A minibinder against single-stranded DNA-binding protein

Target sequence: MSLRNKVTLIGYTGKEVETVNFESGNVKASVSLATSDHYTNAKGEKVEETQWHNLIAFGKVAEILQKFVPKGKEIAIEGKLTYRSYDDKDGVKRYITEIRVDEILLLGGK

Starting binder sequence: GEESEVDEDGVRVVSRSTFKELIRKYLGIDEVESEEEEIRYEFKIQKILIEKGLAKVVIFTDED

Predicted complex (target, then binder):
């Protein structure tokens, strides 16, 4: 994995994994991941911030996500930031940030 | 240890005590000092087990 674009996230999945099968036989898996950060602000107050990430995966990692990762599962991933656009139903171009997962760590029990 | 069975899907469950044995054996690590180190070592142990054919999928648990 290249250090030029490397992301590590640890969190809980927010929904069941969605999969798409392509004509090539390739499988794409998609799932949301919630990461929480805890810190003390300048006023001395404890703050919790939750961020939501769009995970995508292909091949072996996609199969692992589909088979072993139910909604609410704790996982750690290593991957890279990717950016793409699409036209919505009204013809408006939309932009999405996705993390392409290269490695996944299954945390907690089976 | 390494002799622990995997299930029919190639899934190996690694307990906390087994994890401690594996990092000592394969990485020369006697103790983990942070969550960041733990995650890093778990990735390394997973890679080793898969490369050695001792698992296709690894699950790390907090159970002892």
């Amino acid at each position: 994995m290249s250090l030029r674009n490397k992301v590590t996230l640890i969190g809980y999945t927010g929904k069941e994994v969605e999969t798409v099968n392509f004509e090539s036989g390739n499988v794409k898996a998609s799932v949301s991941l919630a990461t929480s950060d805890h810190y003390t602000n300048a006023k001395g107050e404890k703050v919790e911030e939750t961020q939501w990430h769009n995970l995508i995966a292909f091949g072996k990692v996609a199969e692992i996500l589909q088979k072993f990762v139910p909604k609410g599962k704790e996982i750690a991933i290593e991957g890279k930031l990717t950016y793409r656009s699409y036209d919505d139903k009204d013809g408006v171009k939309r932009y999405i940030t996705e993390i392409r997962v290269d490695e996944i760590l299954l945390l907690g029990g089976k | 240890g390494e002799e622990s069975e995997v299930d029919e899907d190639g899934v190996r469950v690694v307990s906390r005590s087994t994890f401690k044995e594996l990092i000592r054996k394969y990485l020369g690590i006697d103790e983990v000092e942070s969550e960041e180190e733990e995650i890093r070592y778990e990735f390394k142990i997973q890679k080793i087990l898969i490369e050695k054919g001792l698992a296709k999928v690894v699950i790390f648990t907090d159970e002892d």

The site on the target, single-stranded DNA-binding protein, was built mainly from strands. Target residues I10, A76, I77, L105 and L107 formed a nonpolar patch bordered by the acidic E78 and E103, and the second helix of the 64-residue binder lay across it, presenting I39, E42, F43 and Q46. The binder's second strand ran beside the target's C-terminal segment, L106 to K110, while binder V11 and V57 met F68 on a target helix.

All structures and effects described here were computed, and none was confirmed by experiment. Each variant was made from the parent, meaning the best design up to that point, and all mutations were in the binder.

1. F43I, F60I and T61I were made together. F43 had rested on target A76, I77, E78, E103 and L105. F60 had covered target L105 while its backbone hydrogen-bonded to L106 and G108, and T61 had grazed target G108 and G109. As for the outcome, the binder was predicted to bind far worse, and the parent was kept. No reliable placement emerged, so new contacts could not be assigned. Isoleucine may have been a poor substitute for the broad aromatic rings, but the three mutations could not be separated.

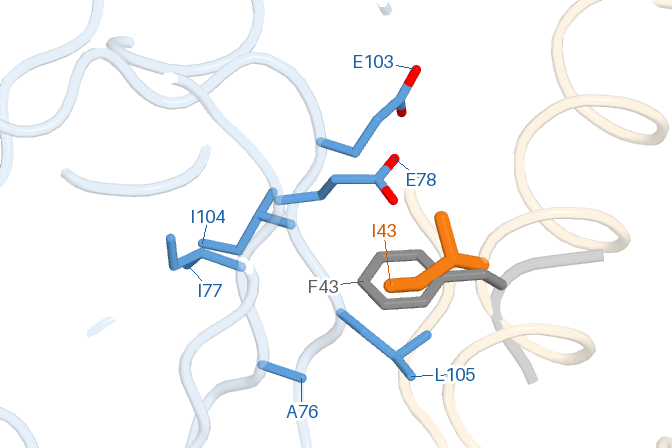
Binder mutation F43I, with the old side chain in gray, the new one in orange, and target A76, I77, E78, E103, I104 and L105 in blue. Throughout, dashed lines are the polar contacts of just the one model drawn; a bond that most other predictions lack is treated as absent in the text.

2. F43H and K56M replaced the ring on the nonpolar patch and a loop lysine that had shared a backbone hydrogen bond with target K60. With these mutations, the modeled complex seemed far more loosely bound, and the variant was dropped. Again the binder's position was uncertain. Histidine is aromatic but smaller and more polar than phenylalanine, and plausibly suited the patch less well, although K56M may have contributed.

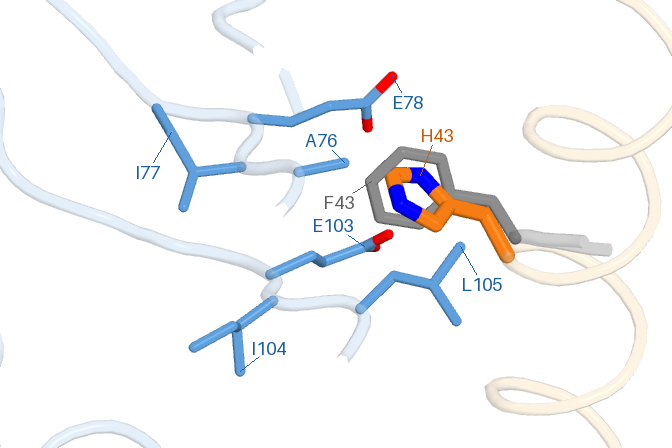
Binder mutation F43H beside target A76, I77, E78, E103, I104 and L105.

3. D9I, Q46M and K56G altered three polar residues. D9, in a loop, had formed a salt bridge with target K67, Q46 had hydrogen-bonded to the backbone of target I104 and leaned on L105, and K56 had bonded to target K60. Predicted binding by this variant trailed far behind that of the parent, which was retained. The model gave no dependable arrangement of the complex. Isoleucine and methionine could not have reproduced the polar bonds, and glycine may have loosened its loop, so any of the three could have been responsible.

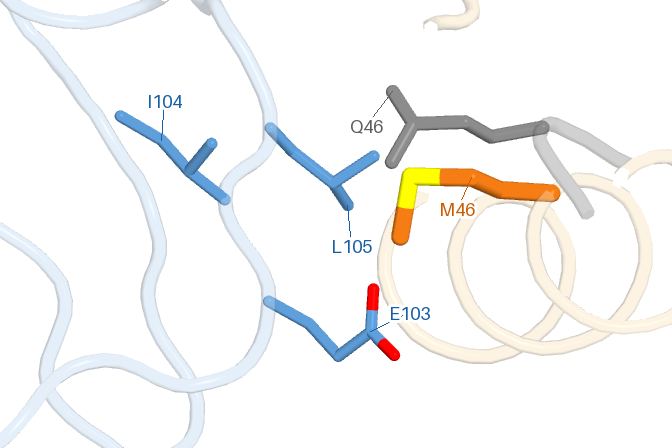
Binder mutation Q46M beside target E103, I104 and L105.

4. V57I enlarged a second-strand residue that had nestled against target I64 and F68. Modeling suggested that the binder lost affinity, and valine was kept. Isoleucine touched the same residues, but the backbone hydrogen bond between binder F60 and target L106 disappeared. The added bulk may have nudged the strand away from its partner.

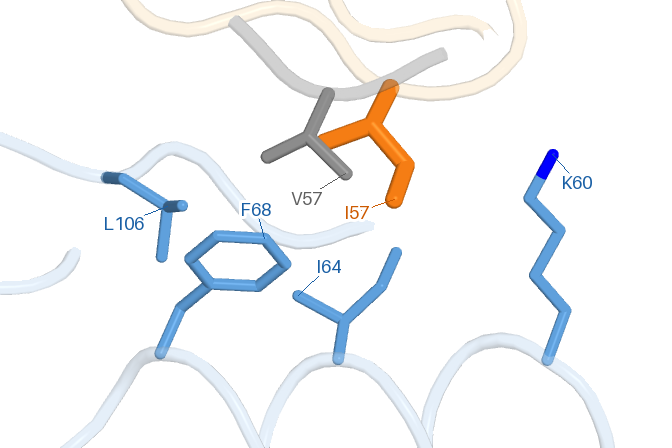
Binder mutation V57I beside target K60, I64, F68 and L106.

5. T61S removed a methyl group just beyond the second strand, where threonine had brushed target G108 and G109. Swapping in serine gave a binder predicted to be stronger, and it became the parent. Serine touched the glycines just as lightly, but binder F60 gained a backbone hydrogen bond to target G109. An unbranched residue probably let the two main chains settle together more easily.

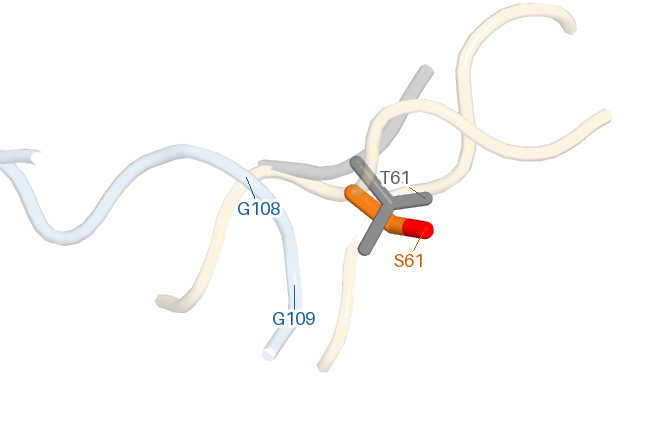
Binder mutation T61S beside target G108 and G109.

6. S61R and D62N changed that serine and the next loop residue, an aspartate that had sat near the like charge of target E74. Once both were in place, the binder was expected to hold the target more loosely, and neither was kept. R61 only skimmed target G109, N62 skimmed target G108 and G109, and the bond from binder F60 to target G109 was lost. Any relief of repulsion was apparently outweighed, perhaps because arginine disturbed the local backbone.

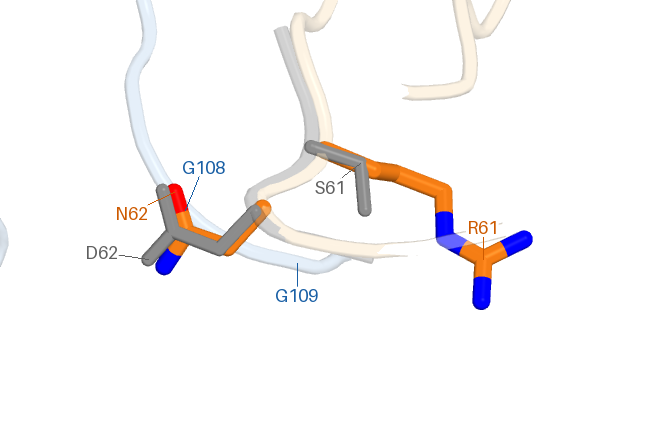
Binder mutations D62N and S61R beside target G108 and G109.

7. S17K, E21M and E42M spanned both helices. S17 and E21, in the first, had made no lasting contact with the target, whereas E42 had lain against target L105. As for this combination, the binder ended up binding better in the model, and all three mutations were carried forward. M42 also lay against L105, while K17 and M21 stayed out of the interface. A flexible nonpolar chain probably suited the leucine better than a carboxylate did, though E42M was never tested alone.

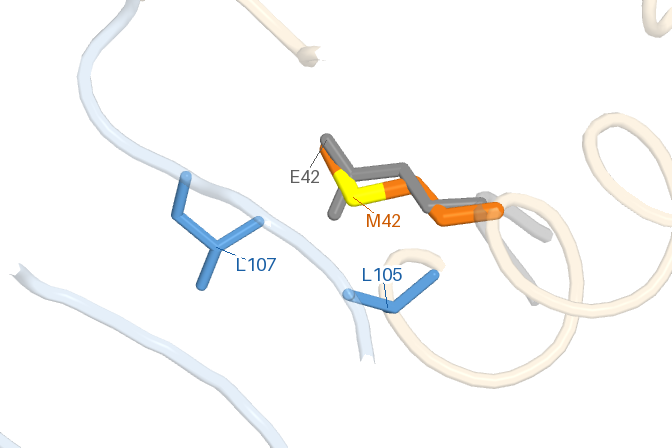
Binder mutation E42M beside target L105 and L107.

8. I39F and I50D both fell in the second helix. In the parent, I39 had contacted target I10 and L105, and I50 had only just reached target K60. With the pair, the computed complex seemed more loosely bound, and the parent stood. F39 met target I10, A76 and L107 but left L105, while D50 formed a salt bridge with target K60. That bridge may have been too little to repay the altered packing, or the aspartate may itself have weakened the helix.

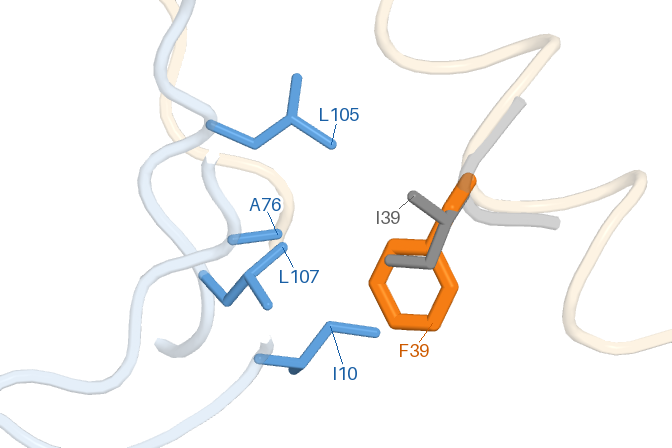
Binder mutation I39F beside target I10, A76, L105 and L107.

9. V6P placed proline in a loop where valine had had no persistent partner on the target. Predicted binding resembled that of the parent, and the mutation was not retained. Proline likewise stayed clear of the target, which probably explained the tolerance. Binder M42 picked up a contact with target L107, to no evident benefit.

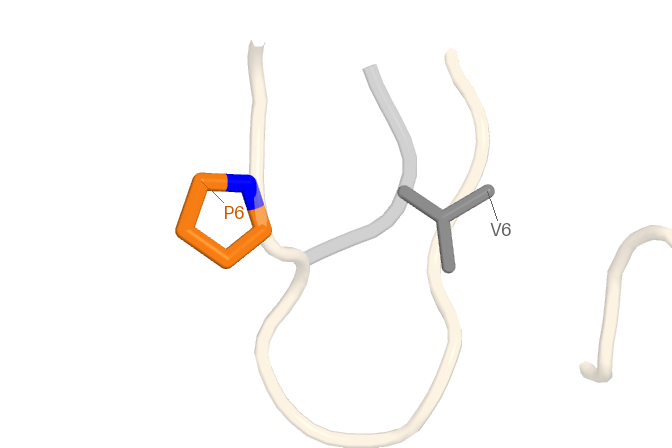
Binder mutation V6P, with the old binder laid onto the new pose and no target residue near enough to be drawn.

10. K47R exchanged a second-helix lysine that had not steadily engaged the target. Modeling suggested that the binder retained about the same affinity, so the parent remained. R47 formed salt bridges with target E78 and E103 and lay against the latter. Binder M42 reached target L107, and binder Q46 and K56 gained hydrogen bonds to target E103 and K60, respectively, while binder F43 withdrew from target I104. The new polar bonds may have done little more than repay the cost of displacing water.

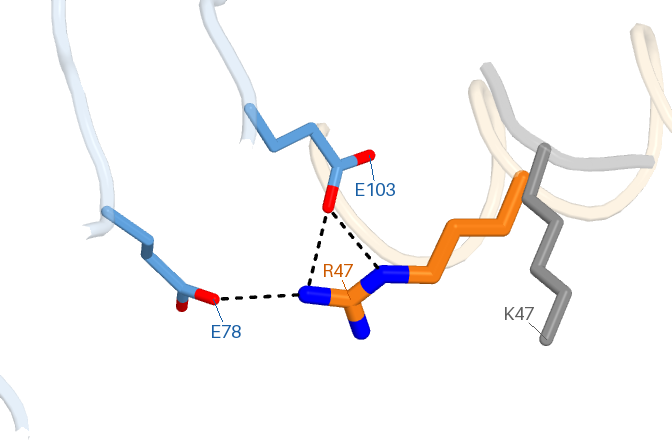
Binder mutation K47R beside target E78 and E103.

11. V11L lengthened a first-strand residue that had rested on target F68. Swapping in leucine left predicted binding much like that of the parent, and valine stayed. L11 made only glancing contact with target F68 and K110, suggesting that close packing at this position mattered little.

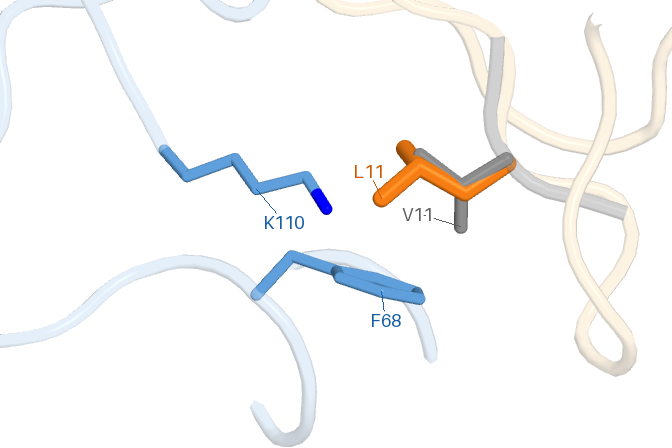
Binder mutation V11L beside target F68 and K110.

12. T18E and D62H replaced a first-helix threonine with no regular target contact and the aspartate near target E74. Once these were introduced, the binder was predicted to bind more tightly, and the variant became the parent. H62 hydrogen-bonded to target E74 and rested on G108, while E18 remained outside the interface. Target K110 gained a salt bridge with binder D7 and packing with binder V13. The bond from binder F60 to target G109 was lost, so it was evidently dispensable. Turning a repulsion into a hydrogen bond was the likeliest benefit, although a contribution from T18E could not be excluded.

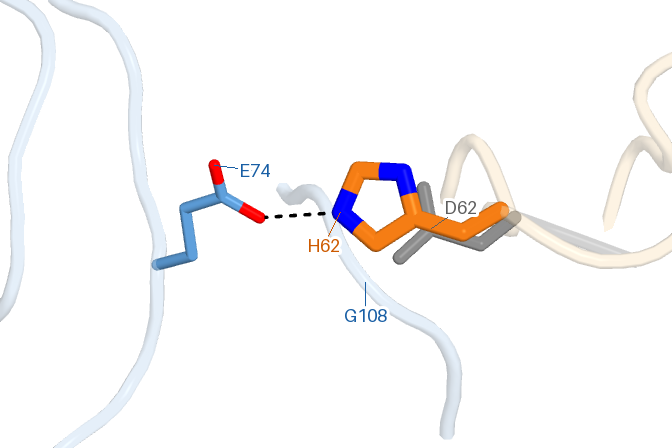
Binder mutation D62H beside target E74 and G108.

13. E35R, M42I and F60L were combined. E35, in the second helix, had grazed target I10. M42 and F60 had both covered target L105, and F60 had also paired with the backbone of target L106 and G108. As for this variant, predicted binding ended up far worse, and it was discarded. R35 formed a salt bridge with target E74 and I42 stayed on L105, but L60 had no stable contact and the binder shifted. Binder D7 and V13 left target K110, and binder I39 moved from target L105 to L107. New contacts, including a salt bridge from binder K47 to target E78, did not compensate. The ring at position 60 may have held the strand in place, a reading consistent with variant 1 but isolated in neither.

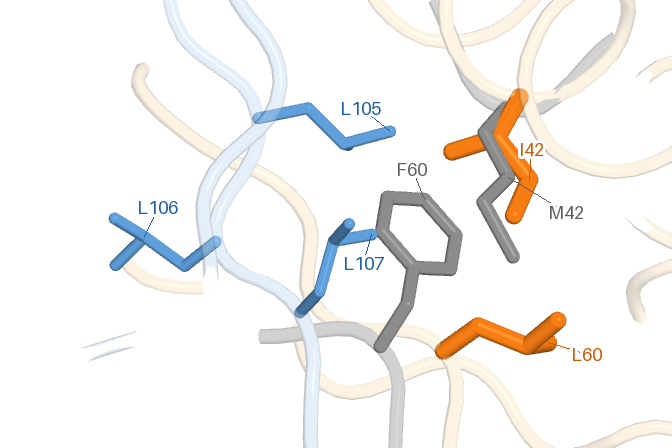
Binder mutations F60L and M42I beside target L105, L106 and L107.

14. M42V and Q46Y changed two helix residues that had lain on target L105, the glutamine also bonding to the backbone of target I104. With both mutations, the modeled complex seemed far more loosely bound, and the parent was kept. Both new residues touched L105, but Y46 hydrogen-bonded to target E103 instead of I104 and pressed against it. Binder I39 lost target L105, and binder F43 lost target E103 and I104 while gaining A76. Binder V57 regained target I64. The bulky tyrosine may have displaced the helix, and valine, a poor helix former, may have added to the cost.

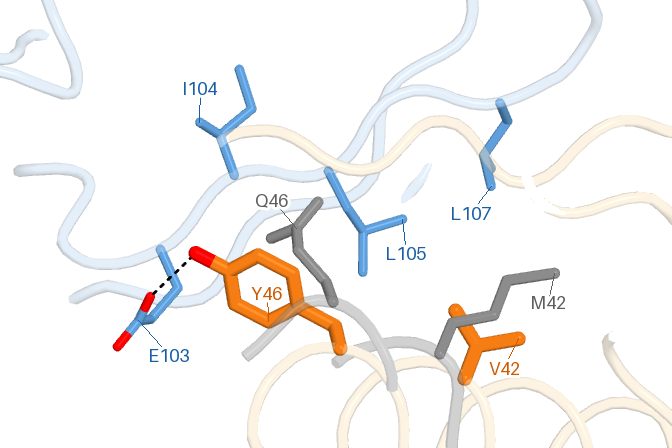
Binder mutations Q46Y and M42V beside target E103, I104, L105 and L107.

15. V58T and H62L replaced a second-strand valine that had brushed target L106 and the histidine that had engaged target E74 and G108. Computed binding by this variant trailed that of the parent, and it was set aside. T58 touched L106 as lightly as valine had, whereas L62 found no steady partner, and binder I59 lost contact with target G109. Leucine's inability to hydrogen-bond to E74 was the more likely cause, in keeping with variant 12.

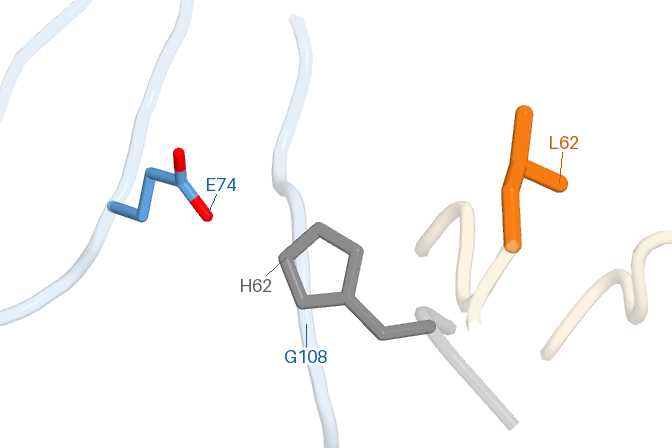
Binder mutation H62L beside target E74 and G108.

16. E35Q, F43V and Q46M all lay in the second helix. E35 had skimmed target I10, F43 had spread over target I77, E78, E103, I104 and L105, and Q46 had bonded to target I104 and touched L105. Modeling suggested that the binder lost affinity, and the parent was unchanged. Q35 still skimmed I10, but V43 and M46 reached only L105. Binder K47 gained a salt bridge with target E103, binder I59 met target L107, and binder H62 moved its packing from target G108 to E74. Reduced coverage of the patch and the missing bond to I104 probably outweighed these additions.

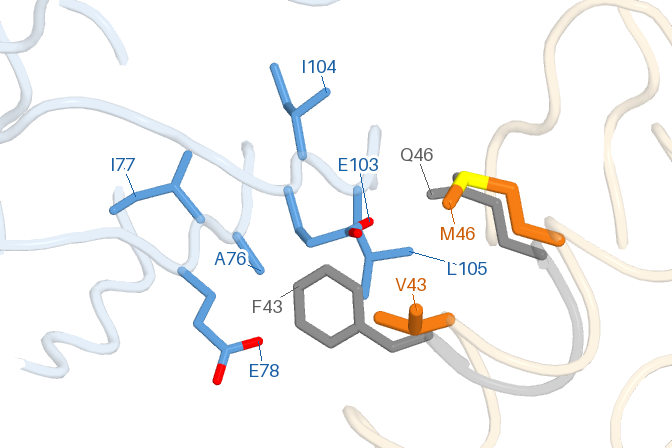
Binder mutations F43V and Q46M beside target A76, I77, E78, E103, I104 and L105.

The best design was variant 12, which carried S17K, T18E, E21M, E42M, T61S and D62H. It was predicted to bind far better than the starting design, and its interface was modeled with confidence.

Final binder sequence: GEESEVDEDGVRVVSRKEFKMLIRKYLGIDEVESEEEEIRYMFKIQKILIEKGLAKVVIFSHED

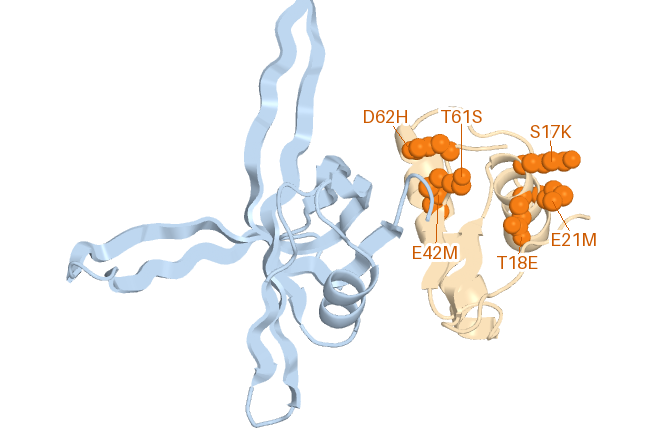
The whole final complex, with the target in pale blue, the binder in pale orange and the side chains that differ from the start as orange spheres.

The predictions favored a binder that surrounded target L105 with nonpolar side chains: isoleucine at 39, methionine at 42 and phenylalanine at 43 and 60. They also favored hydrogen bonds to the target's main chain, from binder Q46 to I104 and from the backbone of binder F60 to L106 and G108. At the margins, they preferred compact valine at 57 against target F68, small serine at 61, and histidine at 62 as a partner for target E74, with binder D7, V11, V13 and I59 gathered around target K110. Of these preferences, only those at 57 and 61 rested on single mutations.

The predictions disfavored variants that shrank either phenylalanine, replaced Q46, enlarged position 39, 57 or 61, or put leucine at 62. Added salt bridges did not make up for disturbed packing around target L105, and those made by R47 brought no predicted gain on their own.